Target, a DUF2513 domain-containing protein from Pseudomonadota: MKRDVELIRRVMLEVEKSKDPYELVDPKFEGHNETEISYHISLLDDAGLLHGQDRSAIGVFRWSAGALTWAGHEFVEAVRDDSVWKEALAITAKSGDGTVFEILNKALMQVLEKRTGLEKSA

Starting binder, a nanobody numbered sequentially along its chain: QVQLQESGGGLVQAGGSLRLSCAASAAPRSLLMLGWYRQAPGKERAAAAAALGLFMQAAADSVKGRFTISRDNAKNTVYLQMNSLKPEDTAVYYCAAIQLRGELTPYWGQGTQVTVSS

Every structure here is a computer model, and every binding outcome is a prediction drawn from those models rather than a measurement.

## Step 1: Ile98→Thr

The binder's Ile98, in CDR3, packs against the target's Leu112, Thr116 and Leu118. Is predicted binding better after Ile98→Thr, or not?

It is not; it is far worse, and the variant cannot be placed on the target reliably. Threonine is smaller and polar, so it probably covers the two leucines poorly. The starting design remains the parent, the best design so far.

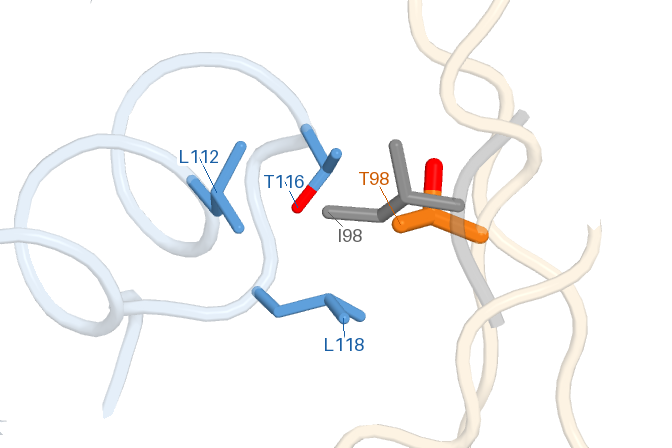
Ile98→Thr beside target Leu112, Thr116 and Leu118, with the old side chain gray, the new one orange and target residues blue. Dashes in these pictures mark polar contacts in a single prediction; the text goes by what most predictions agree on, which may be fewer bonds.

## Step 2: Phe55→Leu and Ile98→Val

In CDR2, Phe55 sits against the target's Leu49, Ala71, Phe75, Asn105 and Leu108, while Ile98 covers the leucine patch just described. Does combining Phe55→Leu with Ile98→Val reduce predicted binding?

Yes, it does, and no convincing pose emerges. Both substitutions stay hydrophobic but lose volume, which may leave gaps. Either or both could be responsible.

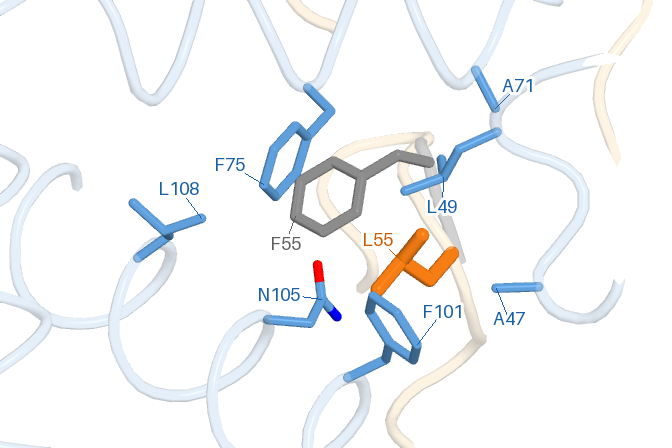
Phe55→Leu among target residues including Leu49, Ala71, Phe75, Asn105 and Leu108.

## Step 3: Met56→Leu

The binder's Met56, also in CDR2, touches target Phe101, Glu102 and Asn105. Is Met56→Leu expected to hurt or help binding?

Neither, so the parent stays. Leu56 packs only on Asn105, which suggests that methionine's other contacts contribute little.

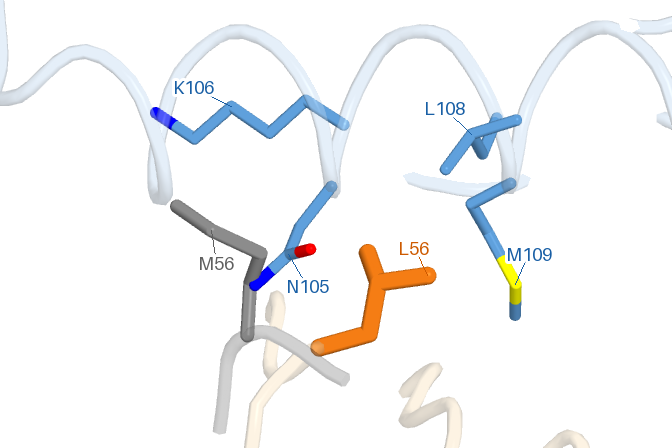
Met56→Leu near target Asn105, Lys106, Leu108 and Met109, with the old binder laid onto the new pose.

## Step 4: Gly53→Thr and Ile98→His

Gly53 in CDR2 only grazes the target's Asn105, and Ile98 lies on Leu112, Thr116 and Leu118. Which way do Gly53→Thr and Ile98→His shift predicted affinity?

Steeply downward, with no dependable model of the complex. A polar histidine ring seems a poor partner for leucines, in keeping with step 1, but replacing the glycine could also strain CDR2.

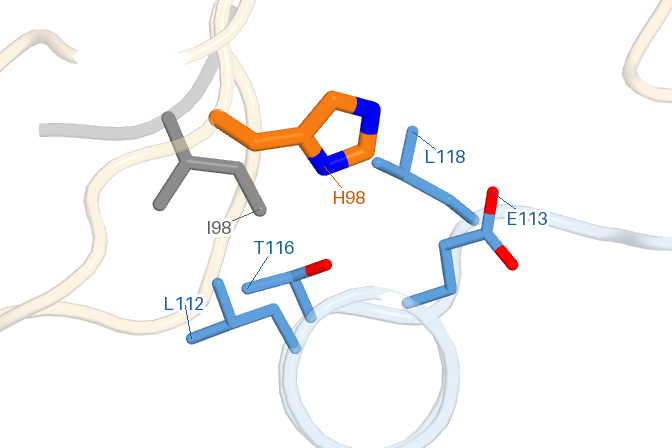
Ile98→His by target Leu112, Glu113, Thr116 and Leu118, with the variant laid onto the parent's pose.

## Step 5: Ser30→Asn and Leu104→Ile

Ser30 in CDR1 brushes the target's Glu77, and Leu104 in CDR3 rests on its Arg115 and Thr116. With Ser30→Asn and Leu104→Ile, does the modeled binder hold on as well as before?

No, it is predicted to hold on less well, and its placement is uncertain. Isoleucine branches closer to the backbone and asparagine is bulkier than serine, but the contacts do not explain the loss.

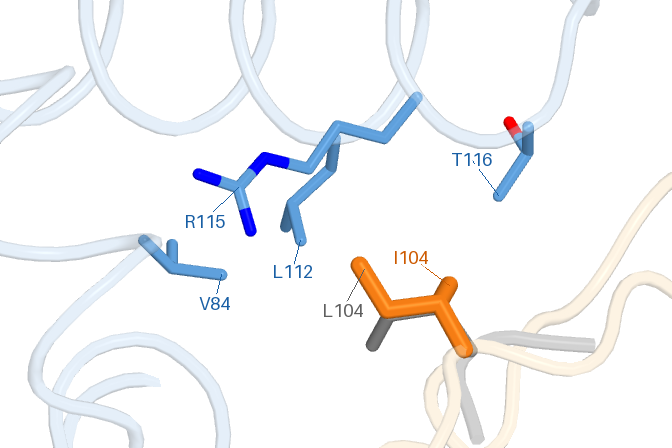
Leu104→Ile with target Val84, Leu112, Arg115 and Thr116.

## Step 6: Arg101→Asn

The binder's Arg101, in CDR3, forms a salt bridge with target Glu77 but also lies near the like-charged Arg80. Is computed binding better after Arg101→Asn, or not?

It is worse, and the model settles on no clear pose. Short, neutral asparagine removes attraction and repulsion alike. In this parent, the salt bridge appears to be worth more than the nearby positive charge costs.

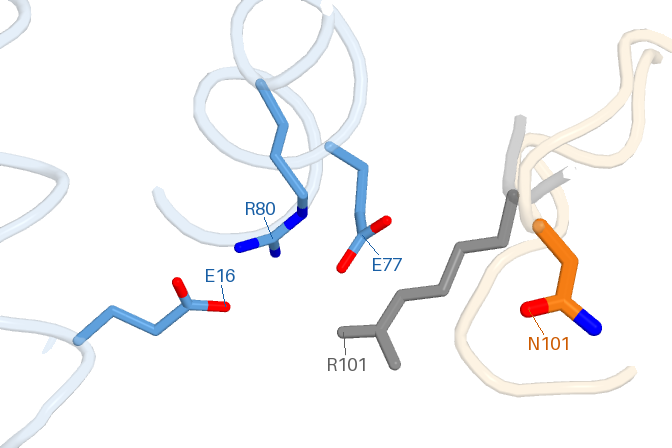
Arg101→Asn near target Glu16, Glu77 and Arg80.

## Step 7: Ala51→Phe and Leu100→His

Ala51 in CDR2 hardly reaches the target's Met109, while Leu100 in CDR3 packs on its Glu77, Ala78 and Leu112. Do Ala51→Phe and Leu100→His reduce predicted binding?

Yes, and the binder's position becomes doubtful. Phenylalanine may crowd a spot suited to alanine, or histidine may pack less well than leucine on Ala78 and Leu112. This pair cannot separate the two.

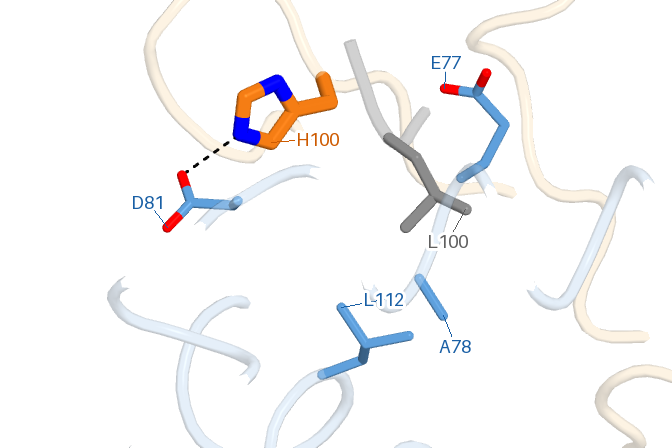
Leu100→His beside target Glu77, Ala78, Asp81 and Leu112.

## Step 8: Phe55→Tyr

The binder's Phe55 occupies the largely nonpolar site formed by target Leu49, Ala71, Phe75, Asn105 and Leu108. Does Phe55→Tyr hurt or help modeled binding?

It hurts, leaving no trustworthy pose. The only addition is a hydroxyl at the ring's tip, which would probably be buried without a good hydrogen-bond partner.

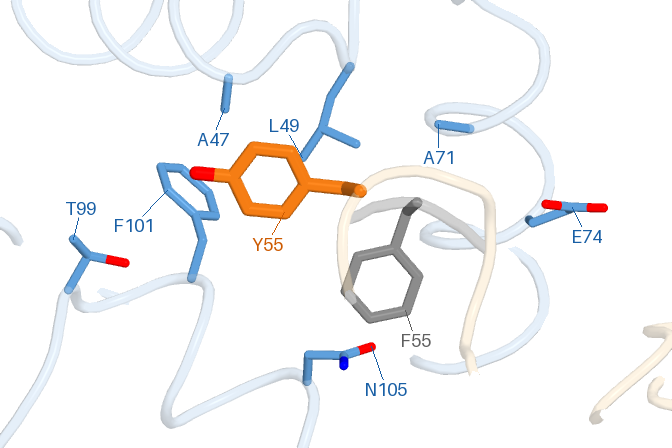
Phe55→Tyr near target residues including Leu49, Ala71, Phe101 and Asn105, with the variant laid onto the parent's pose.

## Step 9: Gly53→Asn and Leu54→His

Gly53 makes faint contact with the target's Asn105, and its neighbor Leu54 skims Ala71, Glu74 and Asn105. In which direction do Gly53→Asn and Leu54→His move affinity?

Downward; predicted affinity drops, and the arrangement of the complex is unclear. Such light contacts explain little. One possibility is that this part of CDR2 needs glycine's small size or flexibility, though histidine could be the cause instead.

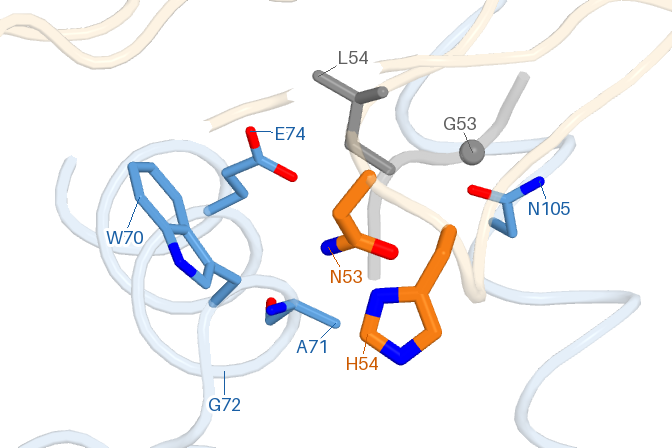
Leu54→His and Gly53→Asn near target Trp70, Ala71, Glu74 and Asn105, with the variant laid onto the parent's pose.

## Step 10: Phe55→Trp

Phe55 is still seated on the target's Leu49, Ala71, Phe75, Asn105 and Leu108. Is the Phe55→Trp variant expected to hold on as well as its parent?

Yes, about as well, and the parent is kept. Trp55 gives up Ala71 and reaches target Phe101 and Leu104, while the binder's Met56 loses its contact with Phe101. The site evidently accepts a larger ring, so tyrosine's difficulty was more likely its hydroxyl than its size.

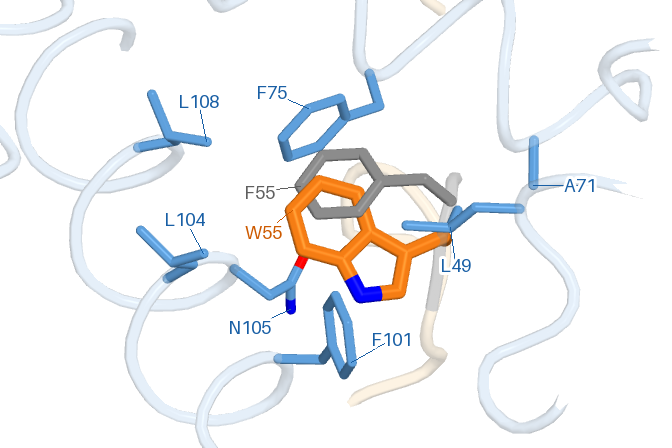
Phe55→Trp with target Leu49, Ala71, Phe75, Phe101, Leu104, Asn105 and Leu108.

## Step 11: Met56→Phe

The binder's Met56 lies against target Phe101, Glu102 and Asn105. Is predicted binding better after Met56→Phe, or not?

Better, yes, and this variant becomes the parent. Phe56 packs along a target helix on Glu102, Asn105, Lys106 and Met109. A flat ring probably covers this surface more fully than methionine or leucine does.

CDR1 contacts change too. The binder's Met33 gains target Met109, Leu112 and Glu113, while its Leu32 leaves Glu74 and its Leu34 leaves Met109 and Leu118, so some of the benefit may be indirect.

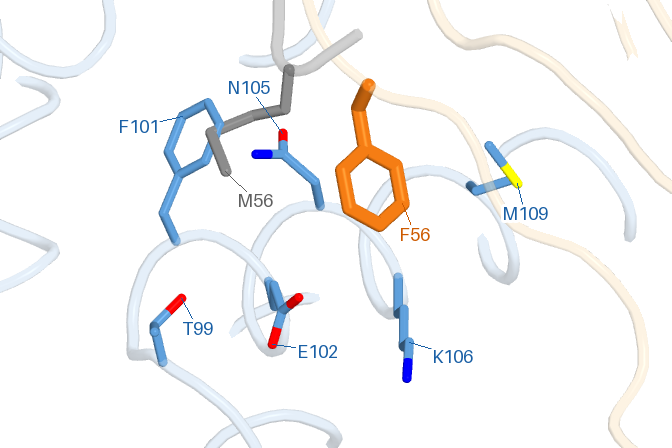
Met56→Phe beside target residues including Glu102, Asn105, Lys106 and Met109.

## Step 12: Arg29→Ser and Leu54→Ser

In the new parent, Arg29 of CDR1 packs on the target's Trp70. Leu54 packs on target Glu74 and hydrogen-bonds to it through the binder's backbone. Do Arg29→Ser and Leu54→Ser reduce predicted binding?

No, they increase it greatly, and both are carried forward with Phe56. Ser29 still touches Trp70, while Ser54 keeps the backbone bond to Glu74 and adds one from its side chain. A small hydroxyl plausibly suits a carboxylate better than leucine does, although the gain belongs to the pair. It comes despite lost binder contacts: Ala96 with Leu118, Ile98 with Leu112, and Leu104 with Thr116.

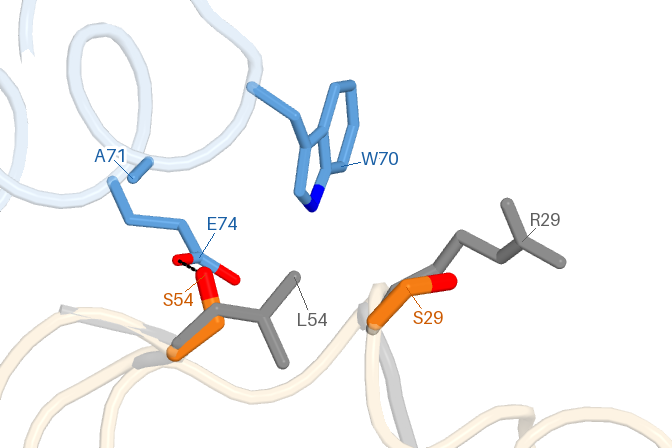
Leu54→Ser and Arg29→Ser with target Trp70, Ala71 and Glu74.

## Step 13: Pro106→Lys

Pro106 in CDR3 rests on the target's Thr116, where a helix gives way to a loop. Is Pro106→Lys predicted to hurt or help?

It hurts, so proline stays. Lys106 hydrogen-bonds to the backbone of target Thr116 and Gly117 and packs on both, as well as on Leu118. The binder's Leu32 and Leu52 also gain contacts, but its Tyr37, Ala50 and Phe55 lose packing on Glu113, Met109 and Ala71, respectively. Those losses, or a CDR3 loosened without proline, may outweigh the new bonds.

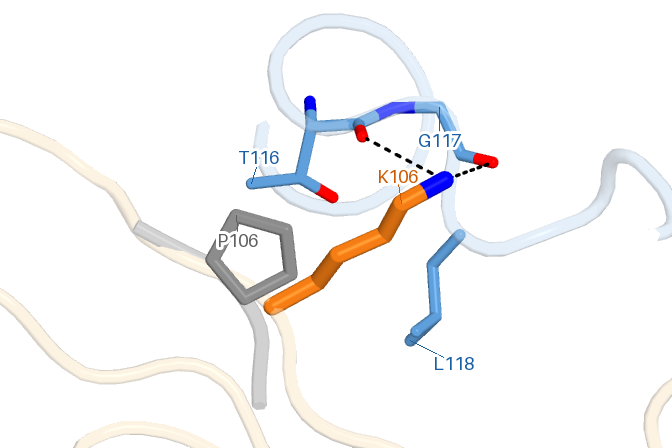
Pro106→Lys against target Thr116, Gly117 and Leu118.

## Step 14: Ser54→Gly

The binder's Ser54 hydrogen-bonds to target Glu74 through both backbone and side chain. Which way does Ser54→Gly shift computed affinity?

Sharply downward, and serine is retained. Gly54 keeps only the backbone bond. New packing by the binder's Leu32 and Leu52 does not compensate, and its Ala50 loses target Met109. This single substitution points to the serine hydroxyl as important, though glycine's extra flexibility may add to the cost.

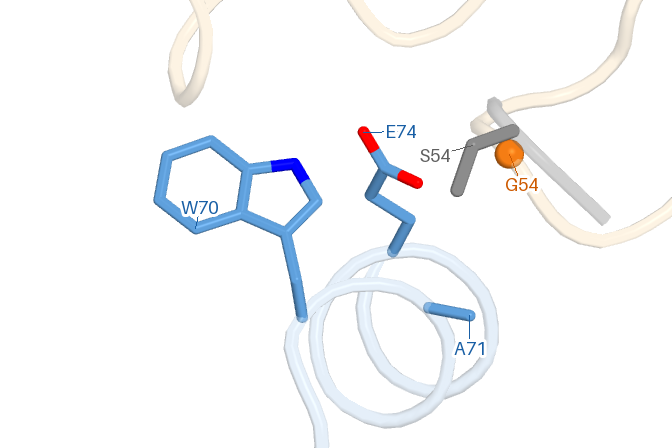
Ser54→Gly near target Trp70, Ala71 and Glu74.

## Step 15: Phe56→Tyr

The parent's Phe56 now lies on target Asn105, Lys106 and Met109. Is the Phe56→Tyr variant predicted to hold on as well as before?

Yes, just about as well, and the parent is unchanged. Tyr56 touches the same residues, although the binder's Phe55 slips off target Ala71. The ring seems to do the work, with the hydroxyl probably free to face water, unlike at position 55.

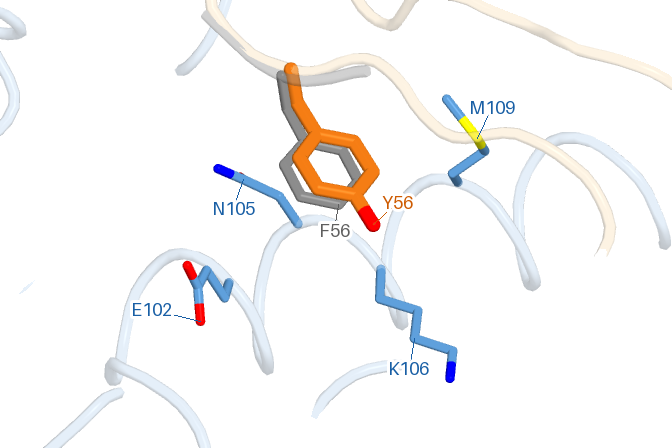
Phe56→Tyr alongside target Glu102, Asn105, Lys106 and Met109.

## Step 16: Leu52→Pro

Leu52 in CDR2 lightly touches the target's Ala78, Asn105, Leu108, Met109 and Leu112. Is modeled binding better after Leu52→Pro, or not?

No, it is much worse. Pro52 makes no consistent contact and the binder shifts on the target. Among the changes, its Met33 loses Met109 and Leu112, its Leu32 trades Ala78 for Glu74, and its Phe55 gains a backbone bond to Asn105. Proline restricts the backbone and probably reshapes CDR2, showing how a residue with light contacts can still matter.

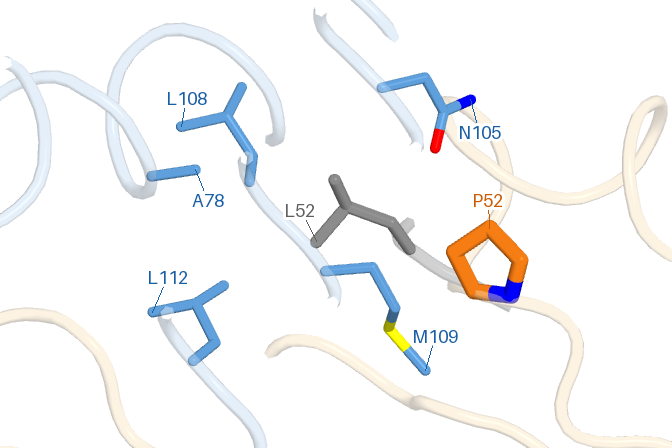
Leu52→Pro with target Ala78, Asn105, Leu108, Met109 and Leu112.

## Step 17: Gly53→Ile and Phe56→Leu

Gly53 now just grazes the target's Glu74, and Phe56 covers its Asn105, Lys106 and Met109. Do Gly53→Ile and Phe56→Leu reduce predicted binding?

Yes, severely, and no reliable pose is found. Leucine gives up the ring that helped in step 11, while bulky isoleucine may disturb the loop beside Ser54. Every variant replacing Gly53 has fared worse, but each also carried a second substitution.

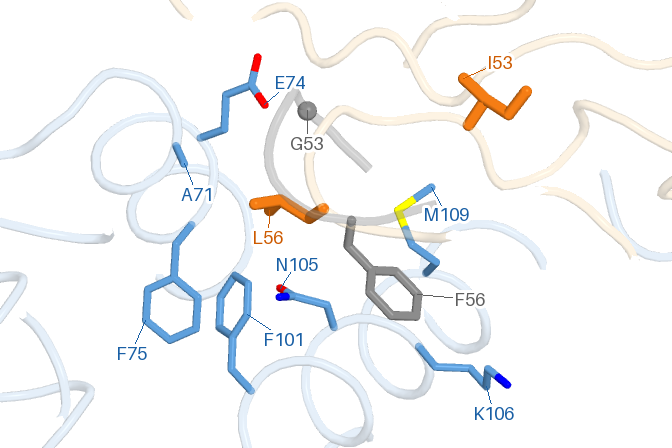
Phe56→Leu and Gly53→Ile among target residues including Glu74, Asn105, Lys106 and Met109.

## What the target wants

The best design is the one from step 12, carrying Arg29→Ser, Leu54→Ser and Met56→Phe. It is predicted to bind far better than the start, with moderate confidence in its modeled interface.

Final binder: QVQLQESGGGLVQAGGSLRLSCAASAAPSSLLMLGWYRQAPGKERAAAAAALGSFFQAAADSVKGRFTISRDNAKNTVYLQMNSLKPEDTAVYYCAAIQLRGELTPYWGQGTQVTVSS

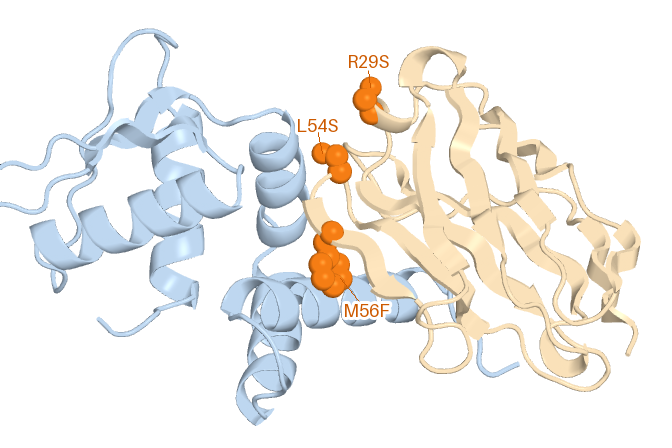
The whole final complex, with the target pale blue, the binder pale orange and side chains that differ from the start as orange spheres.

The predictions favor three neighboring CDR2 side chains with distinct jobs. Position 54 suits serine, whose hydroxyl bonds to the target's Glu74. Position 55 suits phenylalanine or tryptophan against target Leu49, Phe75 and Asn105. Position 56 suits phenylalanine or tyrosine across target Asn105, Lys106 and Met109.

In CDR3, they favor hydrophobic Ile98 against target Thr116 and Leu118, with Pro106 resting on Thr116. Arg101 was preferred to asparagine in the starting design, although its salt bridge is not among the final contacts. The final model also places the binder's Ser29 on target Trp70, Met33 on Met109, Leu112 and Glu113, Tyr37 on Glu113, and Trp108 on Leu118, though none of these was tested alone.

The predictions argue against a polar residue at binder position 98, tyrosine at 55, glycine at 54, proline at 52 and lysine at 106. More tentatively, they favor leaving Gly53, Leu100 and Leu104 as they are.